Scientist: The target is a carrier domain-containing protein from Arcobacteraceae, possibly just one domain of it. Its sequence is: MSEIIETINRILVEENAKPLKNENDLLIDSELDSFGYAILWIELNEEYKCFPVEYVNEIDYETYKLKDLIERIQNAS

The starting binder is a nanobody, numbered sequentially along its chain: QVQLQESGGGSVQAGGSLTLSCAASGYSISDYIMGWFRQAPGKENEGVAAISRSGDLATYADSVKGRFTISRDNAKDTVYLRMNSLKPEDTAIYYCASRGRGSYGYRGFDYWGQGTQVTVSS

Structure prediction before any mutation:
């Protein structure tokens, strides 16, 4: 849990976005710009190998939470 | 030592297409995430596209999604940006860049080319 959250928040901060604190926070609450999301998905896929383009393209950003991201990573390990 | 050199820029009418190339020397791009950035007159540098080390994931800023395609040929140490349906708003200097582990430099990109001008007339 904490290592995954630390990795996500490191990338968010590097992209001048807000770290996420709560599992129920929406990913869009980070305030990433569109290229920031591009980098997030590439970096997470390099680390965890579980973010193919079809998954990323189907994300509904109105409802996608930090916990959904964490669960994706956890279920792939 | 390490060098990125862009080519393929030029002038085109709106609706047209261009393909930019970026040749690396002094290192192998297979170890790096590669990206394209652009800077329009009077605007800040913005990220356009990025591609994973193996090329298995390519991602785009919203402003170019569906129109631009990033690709890489690691055997030739070359990265490409195919730009379709060009708009006057795409007019900018385009930069190729590489991102290594230990992220420093602008948006984590450490090595940068000198840029190639793309001009899209209406």
């Amino acid at each position: 849990m904490s290592e995954i959250i630390e990795t996500i928040n490191r990338i968010l901060v590097e992209e001048n976005a807000k770290p996420l604190k709560n599992e129920n926070d929406l990913l869009i609450d980070s305030e990433l710009d569109s290229f920031g999301y591009a980098i997030l998905w590439i970096e997470l896929n390099e680390e965890y190998k579980c973010f193919p383009v079809e998954y990323v393209n189907e994300i509904d950003y109105e409802t996608y939470k930090l916990k959904d991201l964490i669960e994706r990573i956890q279920n792939a390990s | 030592q390490v060098q990125l050199q862009e080519s393929g820029g030029g002038s085109v009418q709106a609706g047209g297409s261009l393909t930019l190339s970026c040749a690396a020397s002094g290192y192998s791009i297979s170890d790096y995430i590669m990206g394209w950035f652009r800077q329009a007159p009077g605007k800040e540098n913005e990220g356009v596209a990025a591609i994973s080390r193996s090329g298995d994931l390519a991602t785009y800023a919203d402003s170019v999604k569906g129109r631009f395609t990033i690709s890489r040929d690691n055997a030739k140490d070359t990265v490409y940006l195919r730009m379709n349906s060009l708009k006057p708003e795409d007019t900018a200097i385009y930069y190729c860049a590489s991102r290594g582990r230990g992220s420093y430099g602008y948006r984590g990109f450490d090595y940068w080319g000198q840029g190639t001008q793309v001009t899209v007339s209406s």

Where does it sit?

Colleague: On a mostly helical site, where the target's hydrophobic F35, I39, W41 and I42 lie alongside its acidic E14, E15, D33, E43 and E46. The structures and binding outcomes here are all computer predictions, not measurements.

Scientist: The first round is R107→G in CDR3. The arginine forms salt bridges with target E15 and D33. Is predicted binding better, worse or the same?

Colleague: Worse. Glycine only grazes target E14 and E15, and binder T59 and D62 lose hydrogen bonds. Despite some new contacts elsewhere, the arginine's charge pairing is probably missed.

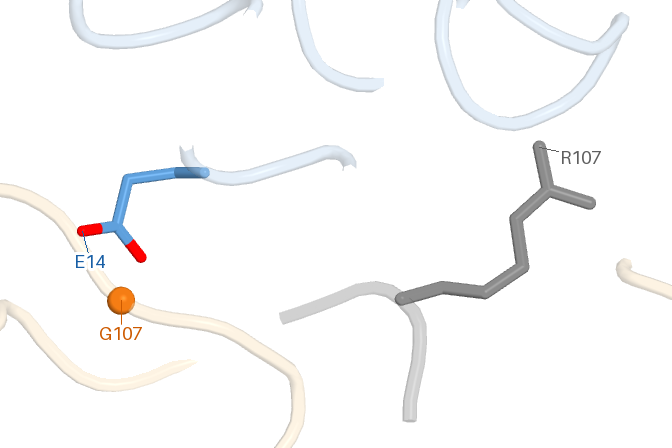
R107→G near target E14, with the old binder laid onto the new pose, the old side chain gray, the new residue orange and the target blue. Only one of the repeated predictions is pictured each time, with dashes for its possible hydrogen bonds; the text follows the consensus of the predictions, so the two can differ.

Scientist: Next is S52→N in CDR2, where serine brushes target I42 and E46. Is that a predicted downgrade from the running best?

Colleague: Yes, a downgrade. Asparagine makes no firmer contact, while binder R53 loses its backbone hydrogen bond and packing with target E46. The larger side chain may disturb the loop.

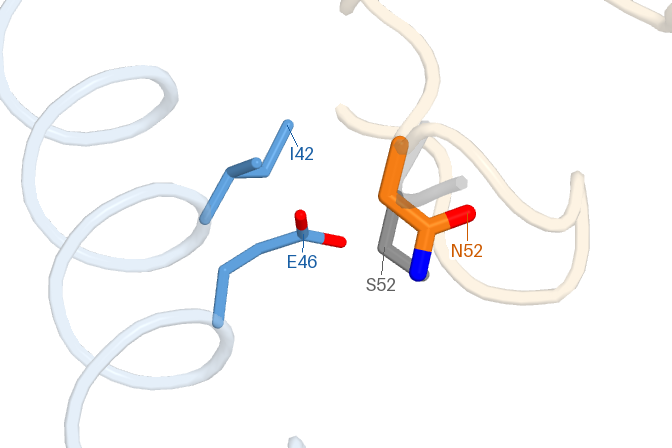
S52→N beside target I42 and E46.

Scientist: Take R53→H in CDR2. The arginine meets target E46 through packing, a salt bridge and a backbone hydrogen bond. How does predicted affinity compare?

Colleague: It falls short, with no reliable pose. Histidine is shorter and mostly uncharged, and its ring may fit poorly here.

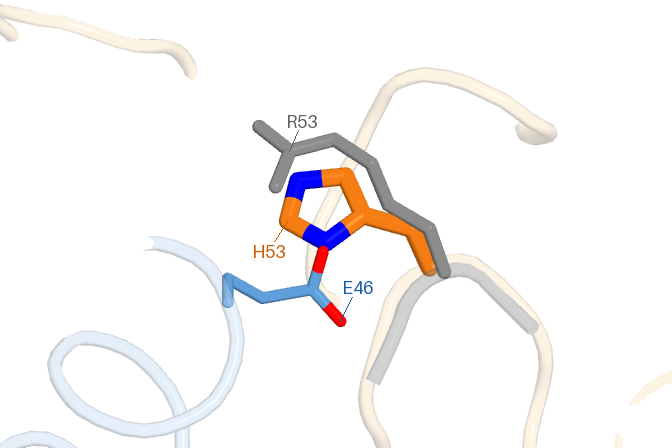
R53→H beside target E46.

Scientist: Now R53→A, R99→H and R107→H together. R99, in CDR3, forms salt bridges with target E14, E15 and E43; the other arginines pair as before. Predicted gain, loss or neutral?

Colleague: Neutral, so the starting design stays. A53 keeps the backbone bond to target E46, while H99 and H107 hydrogen-bond to target E43 and E15, and H107 packs on target F35. These contacts may compensate, suggesting that the salt bridges are replaceable.

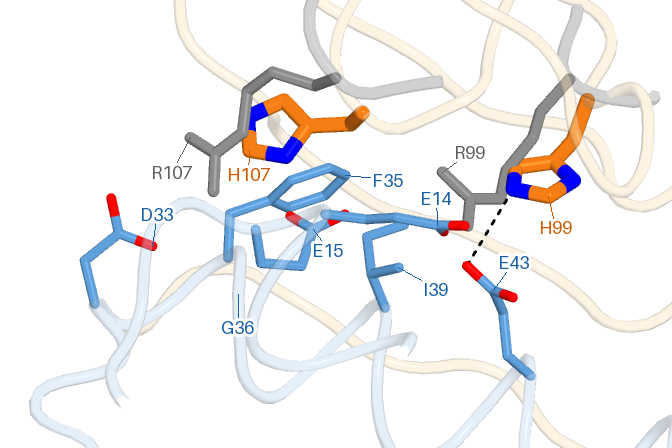
R107→H and R99→H near target E15, F35 and E43.

Scientist: What about R107→T alone, replacing the partner of target E15 and D33? Better, worse or the same in the prediction?

Colleague: Worse, and its placement is uncertain. Threonine probably lacks the reach that arginine and histidine offer.

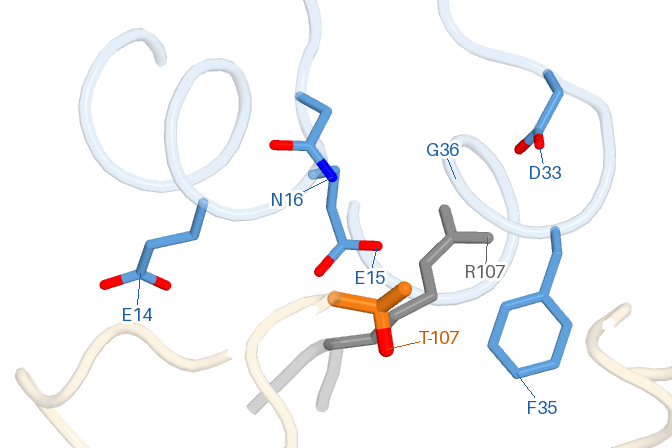
R107→T near target E15 and D33.

Scientist: This round combines I51→F and R53→K in CDR2 with S103→N in CDR3. I51 skims target I42, R53 holds target E46, and S103 has no lasting contact. Should we expect a downgrade?

Colleague: Yes, a downgrade, without a dependable pose. Keeping a positive charge at binder position 53 isn't enough here, though any of the substitutions could be responsible.

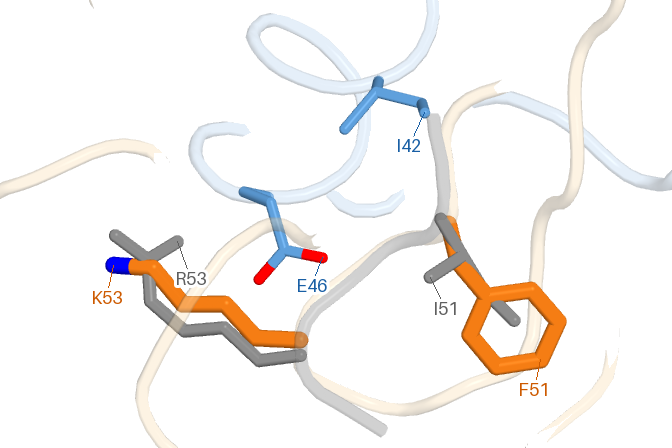
R53→K and I51→F near target I42 and E46.

Scientist: Consider I33→V in CDR1 with F109→I in CDR3. I33 rests on target I42, and F109 on target F35 and I39. How does modelled affinity compare?

Colleague: It outperforms the running best and replaces it. The pose shifts: V33 reaches target I39 as well as I42, while I109 has no steady partner. Binder S52 now packs on target I42, and R53 adds a salt bridge to target E43. The new seating may explain the gain, but neither substitution can claim it alone.

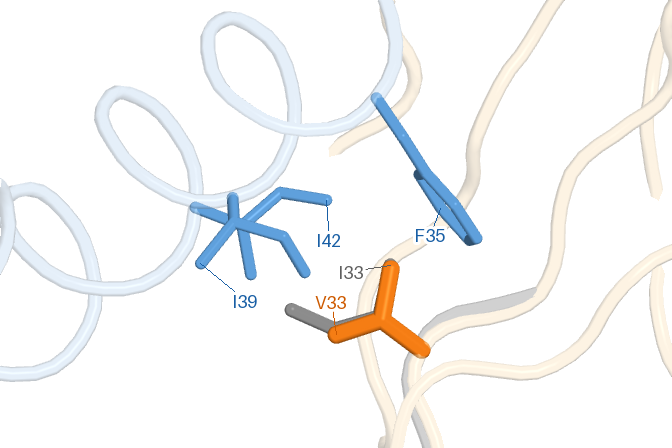
I33→V near target F35, I39 and I42, with the old binder laid onto the new pose.

Scientist: From there, A50→I and L57→Q, both in CDR2. A50 grazes target A38, and L57 lies against target W41, I42 and N45. Predicted gain, loss or neutral?

Colleague: A large loss, with no trustworthy pose. Glutamine brings a polar amide to a largely greasy patch, and isoleucine may crowd the space alanine occupied.

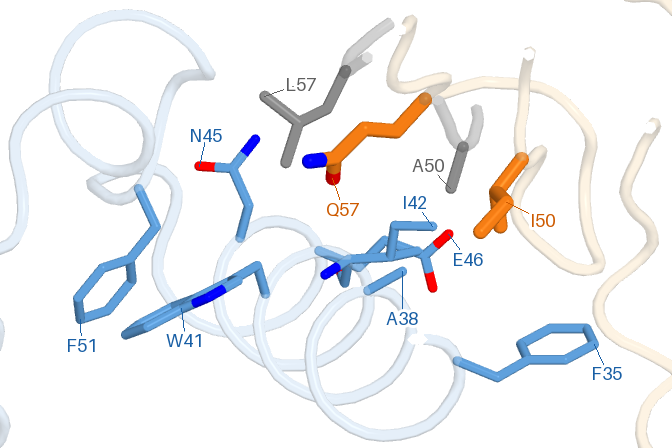
L57→Q and A50→I near target A38, W41, I42 and N45.

Scientist: Then I51→K, S52→N and R99→K. I51 brushes target I42 and S52 packs on it; R99 now pairs with target E15 and lies across target F35 and I39. Is binding predicted to be better, worse or the same?

Colleague: Far worse, and no clear pose emerges. N52 was already unfavorable alone, and either lysine could add to the damage.

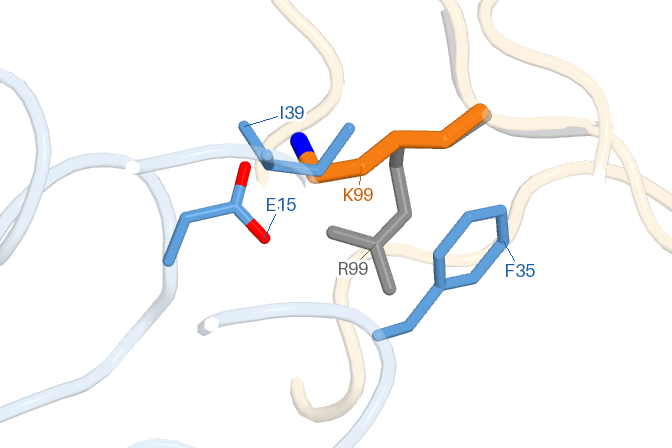
R99→K near target E15, F35 and I39, with the variant laid onto the earlier design's pose.

Scientist: Suppose we take R99→S and G102→K in CDR3. R99 has those same contacts, and G102 just reaches target E14. A predicted downgrade?

Colleague: Yes, a steep one, leaving the placement unresolved. Serine is probably too short to cover R99's partners, and replacing glycine may restrict the loop.

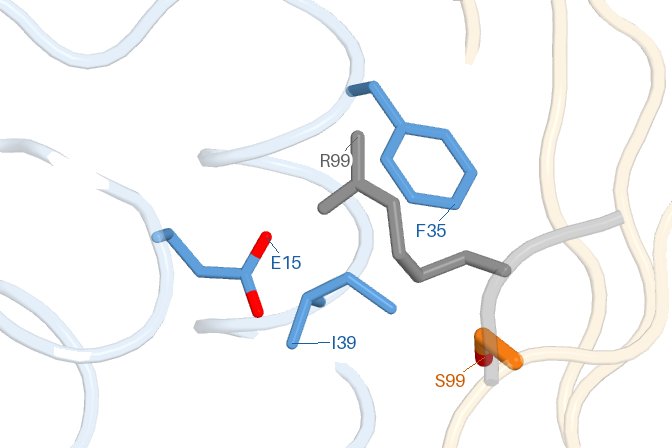
R99→S near target E15, F35 and I39.

Scientist: How does S52→G with S98→N compare in predicted affinity? S52 packs on target I42, while S98, in CDR3, only skims target F35.

Colleague: It falls far short. G52 merely brushes target I42 and E46, N98 finds no steady partner, and binder R107 stops packing on target E15. Those modest changes don't explain so large a drop.

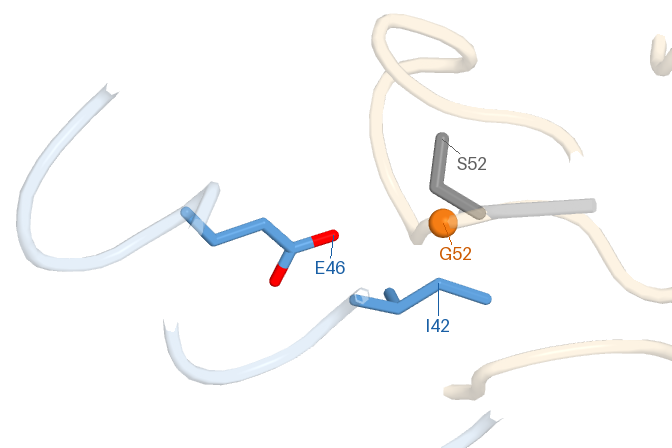
S52→G beside target I42 and E46.

Scientist: Now L57→S and R107→D. L57 covers target W41, I42 and N45. R107 packs on target E15, pairs with target D33 and shares a backbone hydrogen bond with target E14. Predicted gain, loss or neutral?

Colleague: A large loss, with no convincing pose. Serine offers little hydrophobic surface, and aspartate would face like charges, so both plausibly hurt.

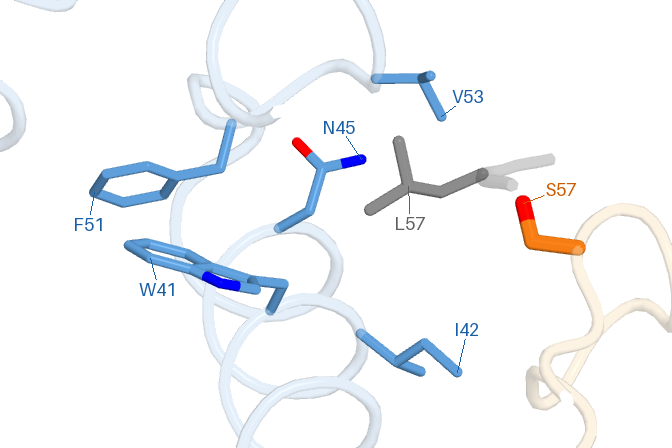
L57→S near target W41, I42 and N45.

Scientist: Next come V33→I, S52→G and S103→R. V33 touches target I39 and I42, S52 touches target I42, and S103 has no steady contact. Better, worse or the same, as modelled?

Colleague: Better, and all three carry forward. I33 extends its packing to target E43, G52 grazes target I42 and E46, and R103 just reaches target E14. Added positive charge may suit this acidic surface, though its effect isn't isolated. Since G52 appears here too, it evidently doesn't doom a design.

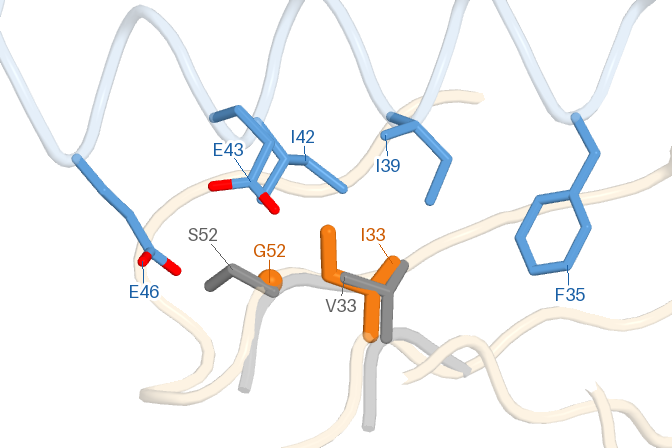
V33→I and S52→G near target I39, I42, E43 and E46.

Scientist: Take D56→L and L57→F in CDR2, plus Y104→R in CDR3. D56 brushes target K49, L57 packs on target W41, I42 and N45, and Y104 skims target E14. Is a downgrade expected?

Colleague: Yes, a large one. F57 keeps target W41 and I42 and trades N45 for P52 and V53, while L56 and R104 hold nothing steadily. The ring may seat the loop differently, and an extra arginine clearly guarantees nothing.

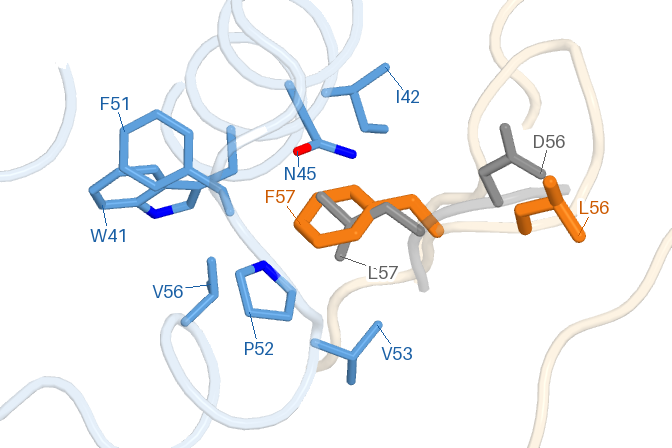
L57→F and D56→L near target W41, I42, P52 and V53.

Scientist: Another round pairs L57→F with R53→A and, in CDR3, Y106→I. L57 sits as before, R53 forms salt bridges with target E43 and E46, and Y106 grazes target E14. How does predicted affinity compare?

Colleague: It falls far short, without a credible pose. A53 was tolerated in an earlier combination, so some suspicion rests on F57, but the cause remains open.

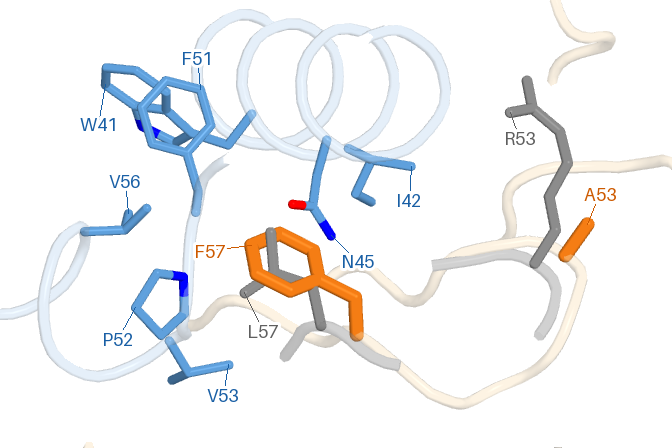
L57→F and R53→A near target W41, I42 and V53.

Scientist: What of I33→P with R107→F? I33 packs on target I39, I42 and E43, and R107 shares a backbone hydrogen bond with target E14. Predicted gain, loss or neutral?

Colleague: A large loss, and the docking is uncertain. Proline may distort the backbone, while phenylalanine's ring offers the target's acids no hydrogen bond.

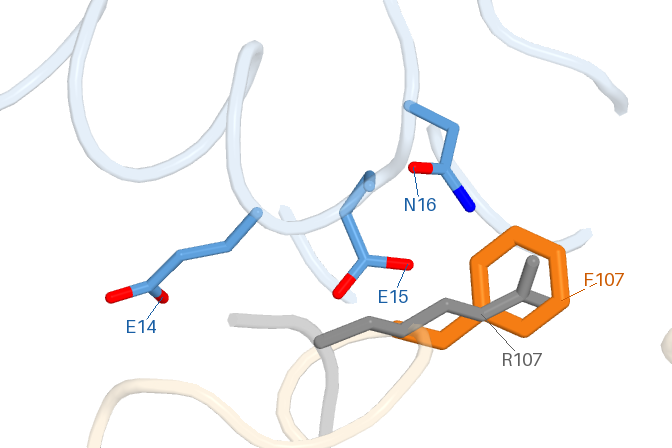
R107→F near target E14, E15 and N16.

Scientist: Then I109→F alone, where isoleucine has no steady target contact. Is predicted binding better, worse or the same?

Colleague: Far better, making it the running best. F109 packs on target I39 and the pose shifts, bringing binder A50 onto target F35 and binder D56 into a hydrogen bond with target N45. The ring probably reaches surface that isoleucine cannot. So the earlier gain may have come despite I109, although the surrounding sequence has since changed.

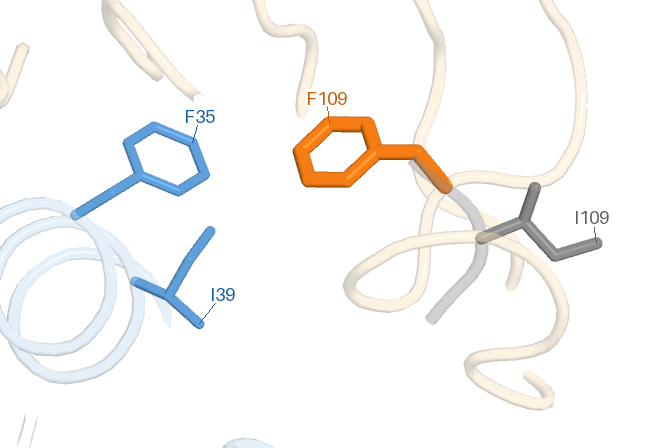
I109→F beside target F35 and I39.

Scientist: Now G52→N, D56→Y and R107→N. G52 brushes target I42 and E46. D56 bonds to target N45 and pairs with target K49, though close to the like-charged E46. R107 pairs with target E15 and D33. A predicted downgrade?

Colleague: Yes, a severe one, with no reliable pose. Removing salt bridges while reintroducing the unfavorable N52 offers several plausible causes.

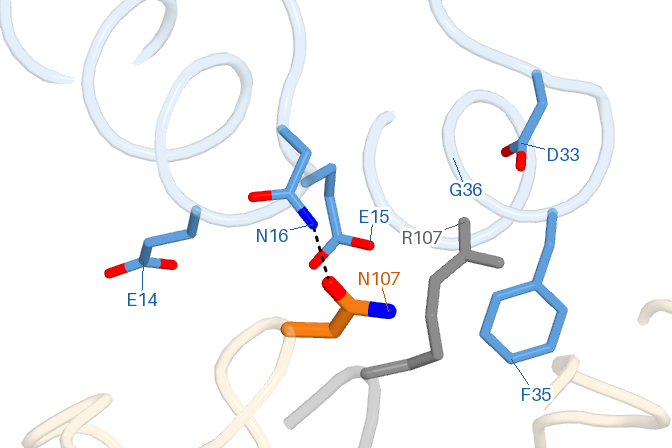
R107→N near target E14, E15 and D33.

Scientist: Which design comes out best overall?

Colleague: The one with F109 restored, predicted to bind far better than the start, with a confidently modelled interface: QVQLQESGGGSVQAGGSLTLSCAASGYSISDYIMGWFRQAPGKENEGVAAIGRSGDLATYADSVKGRFTISRDNAKDTVYLRMNSLKPEDTAIYYCASRGRGRYGYRGFDYWGQGTQVTVSS

Its only net substitutions are S52→G and S103→R, whose separate effects are unknown. R103 now forms a salt bridge with target E43.

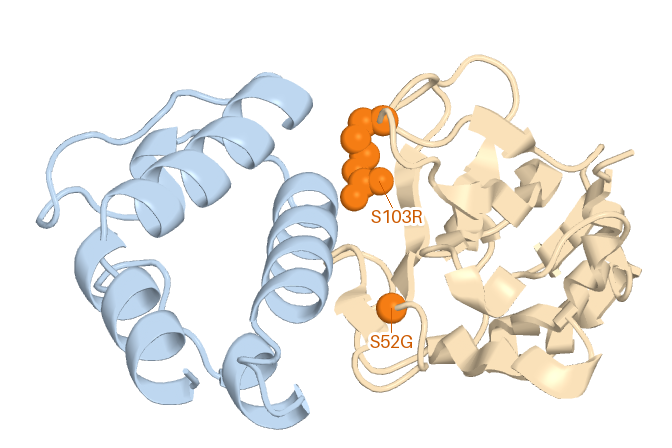
The final complex, with the target pale blue, the binder pale orange and side chains that differ from the start as orange spheres.

Scientist: So what does this target want from a binder?

Colleague: The predictions favor hydrophobic packing bordered by positive charge. Binder I33 and L57 supply aliphatic side chains against target I42, with L57 also covering W41. Aromatic F109 meets target I39, and binder F37 and small A50 meet target F35.

Around that core, binder R53 pairs with target E46, R99 and R103 with target E43, and R107 with target E15 and D33. Binder D56 engages target N45 and K49, while T59 and D62, never varied, hydrogen-bond to target A38 and S34. The arginines aren't all indispensable, since alanine at 53 with histidines at 99 and 107 held level.

The predictions favor keeping binder position 52 small, and argue against asparagine there, histidine at 53, and glycine or threonine at 107. Polar or aromatic replacements for L57, proline at 33 and an acid at 107 also look unfavorable, but that evidence comes only from combined substitutions.